# Substitutions in a minibinder against a PilT domain-containing protein

A loop-borne tyrosine stood out among the leucines, asparagines and arginines of the binding site on the target, a bacterial PilT domain-containing protein. All structures and binding effects described here came from a prediction model, not from laboratory measurement.

Target sequence: MELTQPLILLDTNIVLYFLGGRLANPLASGQYLVSVITEIELLSYPNLRPDEETQIIDFLNKISVVSIDSDIKKLTISLRKQYKLRLPDAIIAATAQSLNATLLTNDVRLTNLTEINIQTVQLK

Starting binder, 67 residues: QKPSLFRKAGLEAEYDKLKDGIEDLTEEEFEKALKQIESYFDDPELSELAKEYAEEIKELFKKRKNQ

Predicted starting complex, target first:
């Protein structure tokens, strides 16, 4: 029931936890997305082996990668004015805000935002 | 015998974020962030690195308070 499923945006660290087998619970049903910033961060990681790059690409092919449009740009600017966020984090948060998606993150700086529905994950 | 990149990268990302933001964290935020590093203490391949990172971060936070 993809049309009735929630939109869930993953920050970069959550993707790393997922690929590394660190999530205590399986990801819930939902329509999963990442920002293009997360794609860039994952694929630019230093010392990335070809098999690891393939795993990242395979994962990204199963979900939506969201580009930065003018609405996300405006929201990024607003969030950076209001919070002390690094630019990549502000773009990720603004992407969630623009889509009215739940942002899945364990980043303490992001969990304090009131503009976005935020959920944390339990690690094992 | 190298740990998976994704597990090691997760630990390193938490350490780097905490170190880079150390001057701006509240004590509560620091303690929560430190717990993310400490979650690796039970990892058989990353435990020693995680303990090293945790000690370094605790020292950096203490130095912040002693200016």
């Amino acid at each position: 029931m993809e049309l009735t499923q929630p939109l869930i945006l993953l920050d970069t660290n959550i993707v790393l936890y997922f690929l590394g087998g660190r999530l205590a619970n399986p990801l819930a049903s939902g329509q999963y997305l990442v920002s293009v910033i997360t794609e860039i961060e994952l694929l630019s990681y230093p010392n990335l082996r070809p098999d690891e790059e393939t795993q990242i690409i395979d994962f990204l092919n199963k979900i939506s990668v969201v580009s930065i449009d003018s609405d996300i740009k405006k929201l990024t600017i607003s969030l950076r004015k209001q919070y002390k966020l690094r630019l990549p984090d502000a773009i990720i948060a603004a992407t969630a805000q623009s889509l009215n998606a739940t942002l899945l993150t364990n980043d303490v700086r992001l969990t304090n935002l009131t503009e976005i529905n935020i959920q944390t994950v339990q690690l094992k | 015998q190298k740990p998976s990149l994704f597990r090691k990268a997760g630990l390193e990302a938490e350490y780097d974020k905490l170190k880079d933001g150390i001057e701006d964290l509240t004590e509560e935020e620091f303690e929560k962030a430190l717990k993310q590093i400490e979650s690796y203490f039970d990892d058989p391949e990353l435990s020693e690195l995680a303990k090293e990172y945790a000690e370094e971060i605790k020292e950096l936070f203490k130095k912040r308070k002693n200016q």

The binder's first helix ran from a largely hydrophobic patch around target Leu19, Tyr45 and Ile56 to a charged region around Arg86. Its second helix met target loops at Arg22, Asn106 and Val108. Each design was compared with the baseline, the best binder up to that point.

## Design 1: Phe6Tyr

Were the binder to take on Phe6Tyr, the predicted result would be a loss of binding. Phe6, on the first helix, had nestled against target Leu19, Glu52, Gln55 and Ile56. The tyrosine variant could not be placed reliably, so no contacts explained the loss.

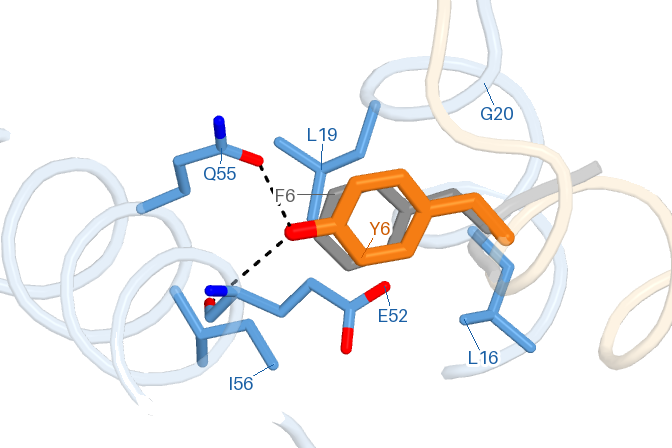
Phe6Tyr, with the old side chain gray, the new one orange, and target residues including Leu19 and Ile56 blue. Only one of the repeated predictions is pictured each time, with dashes for its possible hydrogen bonds; the text goes by what most predictions agree on, which may be fewer bonds.

## Design 2: Lys32Arg

Computationally, the binder carrying Lys32Arg bound comparably to the baseline. On the second helix, lysine had grazed target Val108; arginine rested against it without evident benefit and was not kept.

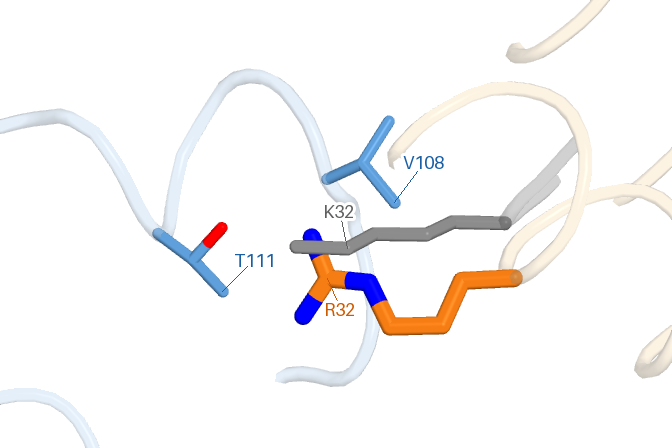
Lys32Arg beside target Val108 and Thr111.

## Design 3: Leu5Pro and Glu29Arg

The takeaway for Leu5Pro with Glu29Arg: predicted binding deteriorated. Binder Leu5 had leaned on target Leu48 and Glu52, while binder Glu29 met target Val108 and hydrogen-bonded to Asn112. The new pose was uncertain, and either proline's rigidity or the charge reversal could have been responsible.

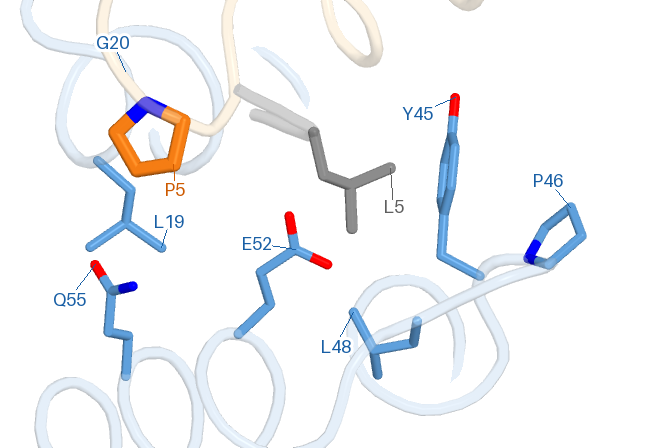
Leu5Pro, laid onto the earlier design's pose, near target Tyr45, Leu48 and Glu52.

## Design 4: Ala9Asp and Glu29Asp

Adopting Ala9Asp and Glu29Asp would be expected to weaken binding. Binder Ala9 had sat against target Leu16 and Tyr45, probably a poor place for a charge, and shortening Glu29 may have put target Asn112 out of reach. Without a dependable pose, both ideas remained conjecture.

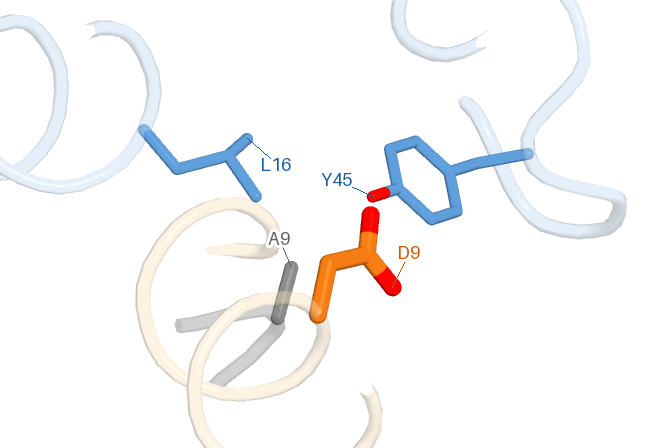
Ala9Asp beside target Leu16 and Tyr45.

## Design 5: Ala13Ser

In the model, the binder carrying Ala13Ser compared favorably with the baseline. This first-helix alanine had only brushed target Asn13, whereas serine hydrogen-bonded to it, apparently supplying a polar partner with little added bulk. Ser13 was carried forward.

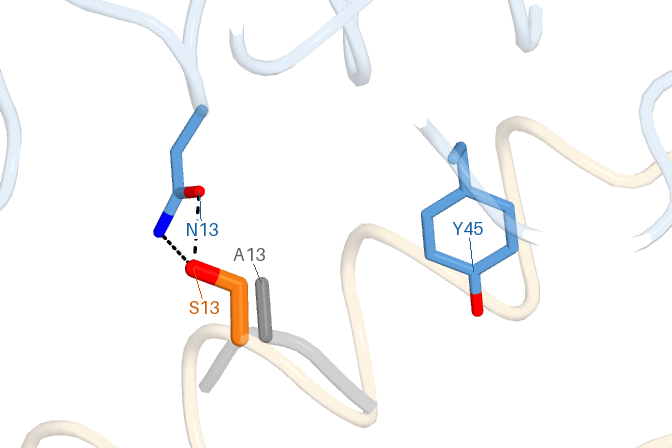
Ala13Ser with target Asn13 and Tyr45.

## Design 6: Glu14Arg

For Glu14Arg, the verdict was weaker predicted binding. The first-helix glutamate had hydrogen-bonded to target Asn13 and Tyr17; arginine, whose side chain cannot accept such bonds, merely skimmed them. Binder Arg7 also lost its hydrogen bond to the target Gly20 backbone, although binder Gln36 gained one to the target Asn106 backbone.

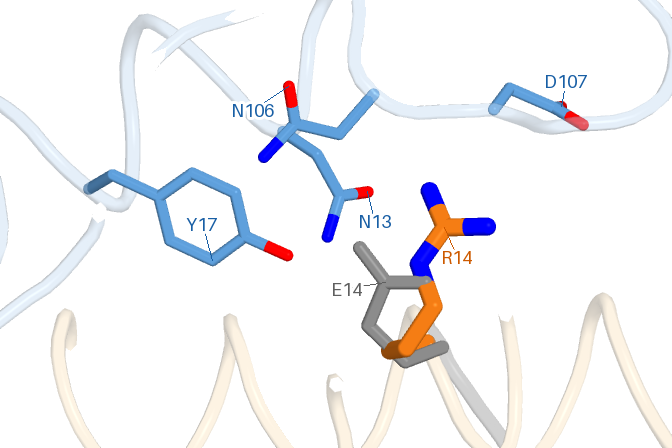
Glu14Arg among target Asn13, Tyr17, Asn106 and Asp107.

## Design 7: Lys8Gly and Glu14Lys

Were the binder to acquire Lys8Gly and Glu14Lys, a large loss of binding would be predicted. No trustworthy pose emerged. Binder Lys8 had made no lasting target contact, but glycine may have loosened the helix, while Lys14 again replaced a hydrogen-bond acceptor with a positive charge.

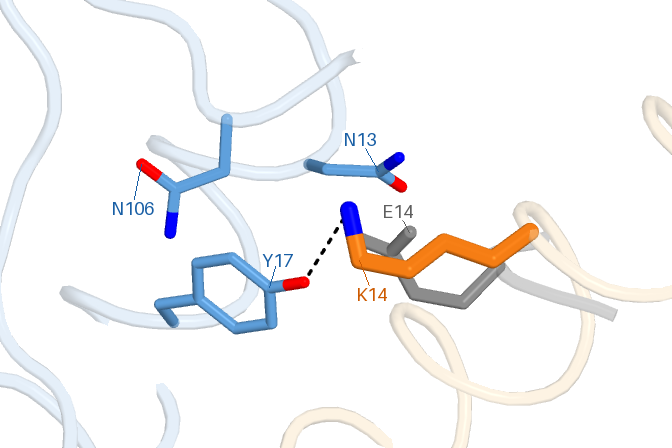
Glu14Lys near target Asn13, Tyr17 and Asn106.

## Design 8: Leu5Ile and Glu14Asn

Computationally, the binder with Leu5Ile and Glu14Asn bound better than the baseline, and both were kept. Ile5 stayed against target Tyr45 and Glu52 but gave up Leu48 and a backbone hydrogen bond to Glu52. Asn14 preserved the bonds to target Asn13 and Tyr17. Binder Arg7 lost its bond to target Gly20 but escaped the like charge of target Arg22. These mixed changes did not clearly explain the gain.

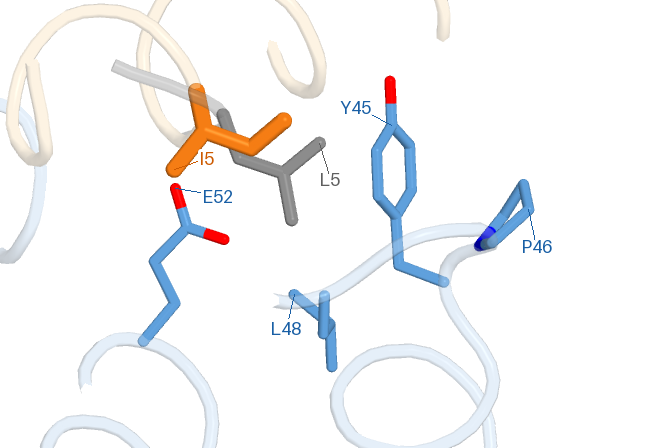
Leu5Ile with target Tyr45, Leu48 and Glu52.

## Design 9: Phe6Tyr

The takeaway for Phe6Tyr on this baseline: predicted binding held steady. The ring retained most of its packing, and tyrosine hydrogen-bonded to target Gln55 and the Glu52 backbone, perhaps just repaying the cost of burying a hydroxyl. Phe6 stayed.

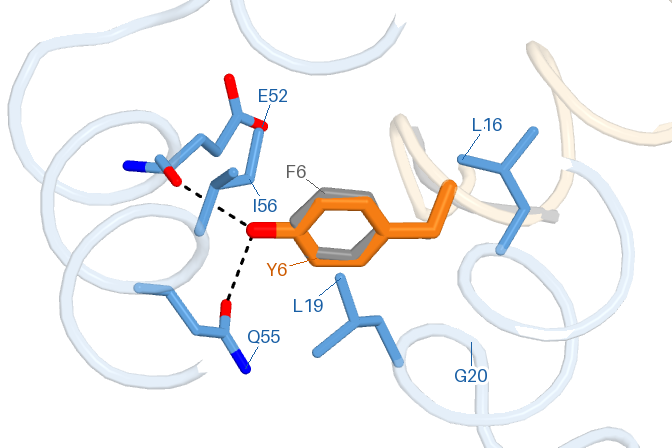
Phe6Tyr beside target Leu19, Glu52 and Gln55.

## Design 10: Phe6His

Taking on Phe6His would, by prediction, weaken binding greatly. The model found no convincing placement. Smaller and more polar, histidine probably could not reproduce phenylalanine's fit against target Leu16, Leu19 and Ile56.

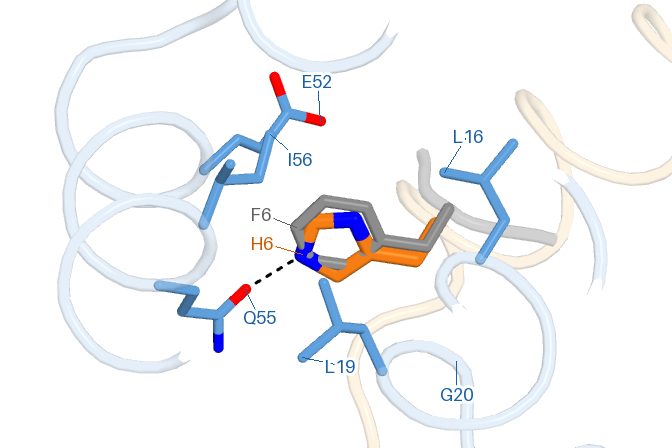
Phe6His near target Leu16, Leu19 and Ile56.

## Design 11: Phe6Tyr and Tyr40Phe

As modelled, the binder carrying Phe6Tyr and Tyr40Phe compared unfavorably with the baseline. Tyr6 again bonded to target Glu52 and Gln55. Its neutrality alone on this baseline pointed to Tyr40Phe, on the second helix, yet either ring there lay against target Arg22, leaving the loss unexplained.

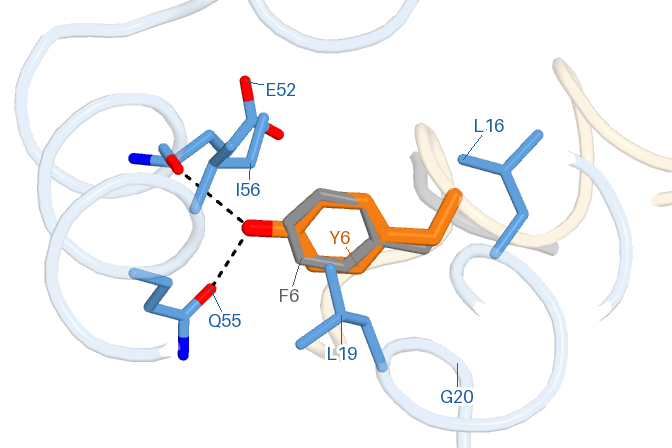
Phe6Tyr with target Gly20, Glu52 and Gln55.

## Design 12: Asn14Tyr

For Asn14Tyr, the upshot was improved predicted binding. Tyrosine gave up the bonds to target Asn13 and Tyr17 to lie against Asn106 and bond to its backbone. Binder Gln36 picked up a bond to target Tyr17 and contact with Leu123, and binder Asp43 formed a salt bridge with target Arg22. The gain plausibly reflected this wider rearrangement, and Tyr14 joined the baseline.

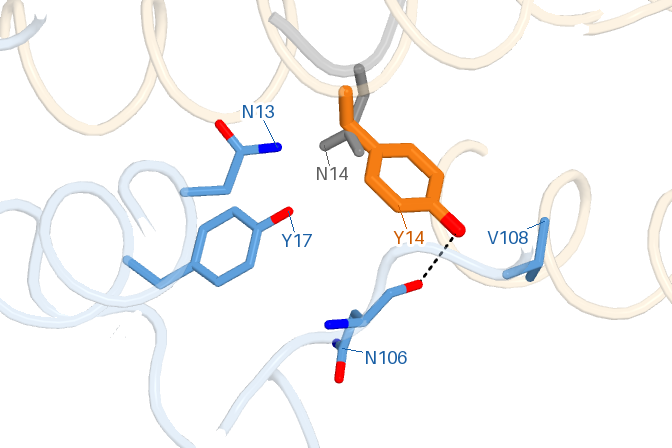
Asn14Tyr among target Asn13, Tyr17, Asn106 and Val108.

## Design 13: Asp20Ser

Were the binder to take on Asp20Ser, the expected result would be weaker binding. The first-helix aspartate had formed a salt bridge with target Arg86. Neutral serine scarcely reached Arg86 or Arg109, suggesting that this basic patch favored an acidic partner.

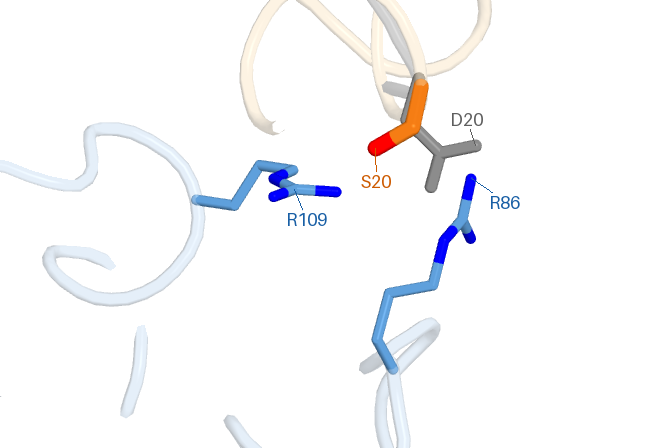
Asp20Ser beside target Arg86 and Arg109.

## Design 14: Phe6Tyr and Gln36Ile

Computationally, the binder carrying Phe6Tyr and Gln36Ile bound far worse than the baseline. Tyr6 made its familiar bonds. On the second helix, Ile36 still touched target Asn106 and Leu123 but lacked glutamine's hydrogen bonds to Tyr17 and Asn106, and binder Asp43 lost its bridge to target Arg22. These polar losses may have contributed.

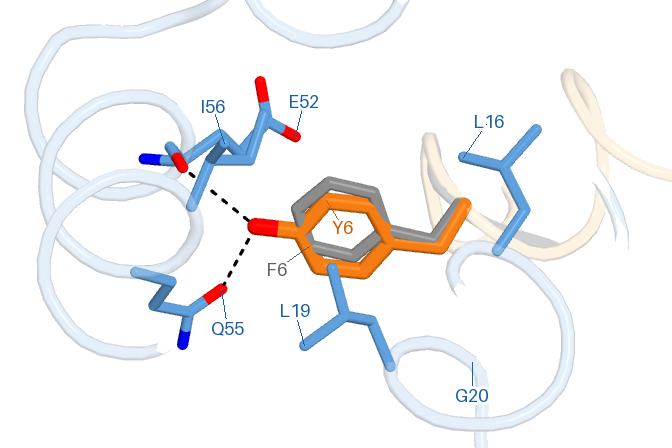
Phe6Tyr near target Leu16, Gln55 and Ile56.

## Design 15: Ile5Trp and Gln36Ser

The takeaway for Ile5Trp with Gln36Ser: predicted binding deteriorated sharply. Tryptophan covered the same target residues as isoleucine, Tyr45, Leu48 and Glu52. Serine, probably too short, had no stable hold on the target, and binder Tyr14 came away from target Asn106. The effects of the substitutions could not be separated.

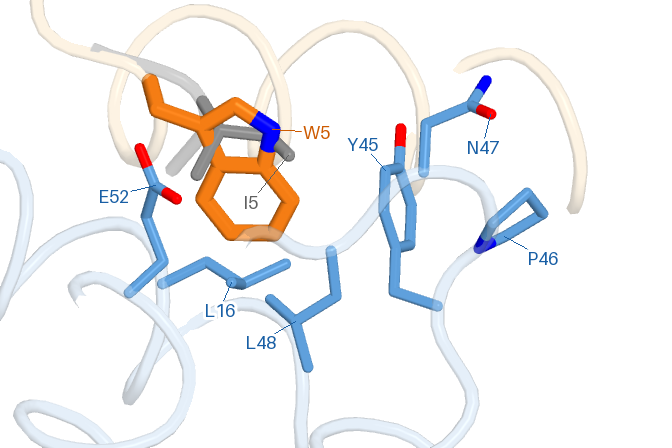
Ile5Trp with target Tyr45, Leu48 and Glu52.

## Design 16: Arg7Asp and Ala33Leu

Adopting Arg7Asp and Ala33Leu would bring a large predicted loss of binding. Binder Arg7 had rested on target Gly20 and Arg22, and binder Ala33 had lightly touched target Val108. The variant's placement was unreliable; a misplaced charge or crowding by leucine were both possible causes.

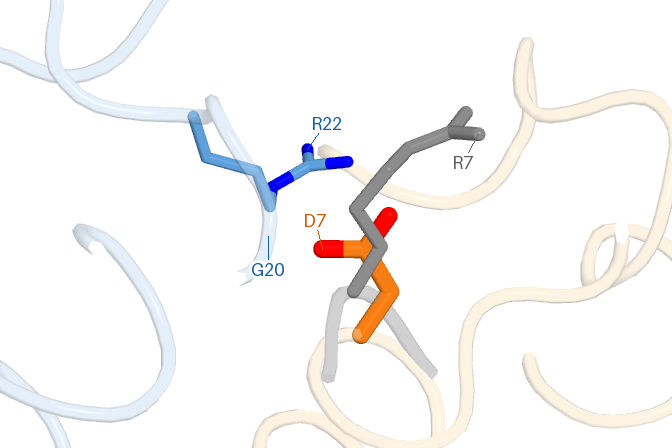
Arg7Asp beside target Gly20 and Arg22.

## Design 17: Arg7Asn and Gly21Asp

In the model, the binder carrying Arg7Asn and Gly21Asp bound more favorably than the baseline, and both first-helix substitutions were retained. Asn7 hydrogen-bonded to the target Gly20 backbone. Where glycine had hardly met target Arg109, Asp21 formed salt bridges with it and Arg86. Together these gains apparently outweighed Asp21's proximity to target Asp107 and the loss of binder Asp20's bridge to Arg86 and a hydrogen bond from binder Ser39 to target Arg22.

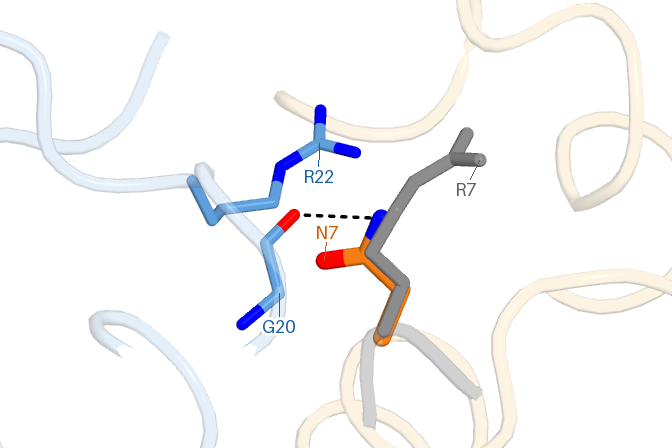
Arg7Asn with target Gly20 and Arg22.

## Design 18: Gln36Ile

For Gln36Ile alone, the verdict was poorer predicted binding. Isoleucine still met target Asn106 but lost Leu123 and the hydrogen bonds to Tyr17 and Asn106, supporting the idea that glutamine's amide mattered here.

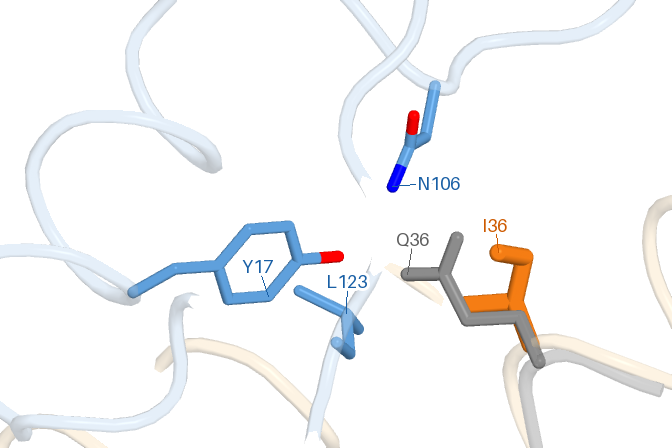
Gln36Ile among target Tyr17, Asn106 and Leu123.

## The resulting binder: Leu5Ile, Arg7Asn, Ala13Ser, Glu14Tyr and Gly21Asp

Design 17 was the best overall, with a confidently modelled interface and far better predicted binding than the starting binder.

Its sequence: QKPSIFNKAGLESYYDKLKDDIEDLTEEEFEKALKQIESYFDDPELSELAKEYAEEIKELFKKRKNQ

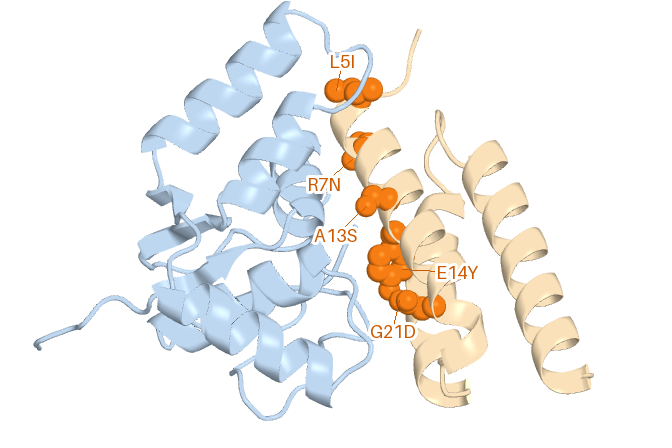
The whole final complex, with the target pale blue, the binder pale orange and side chains that differ from the start as orange spheres.

At the hydrophobic patch, the predictions favored phenylalanine at binder position 6, supported by an aliphatic residue at 5 and alanine at 9. In the polar middle they favored serine at 13 for target Asn13, tyrosine at 14 for target Asn106, and glutamine at 36 for target Tyr17 and Asn106. They also favored acidic residues around binder positions 20 to 24, facing target Lys84, Arg86 and Arg109, although binder Asp21 was tested only together with Asn7.

The predictions argued against histidine at binder position 6, positive charge at 14, serine at 20 and removal of the amide at 36. Tyrosine at 6 was neutral at best, despite its added hydrogen bonds. Proline at 5, aspartate at 7 or 9, and phenylalanine at 40 were also suspect, on the weaker evidence of paired substitutions.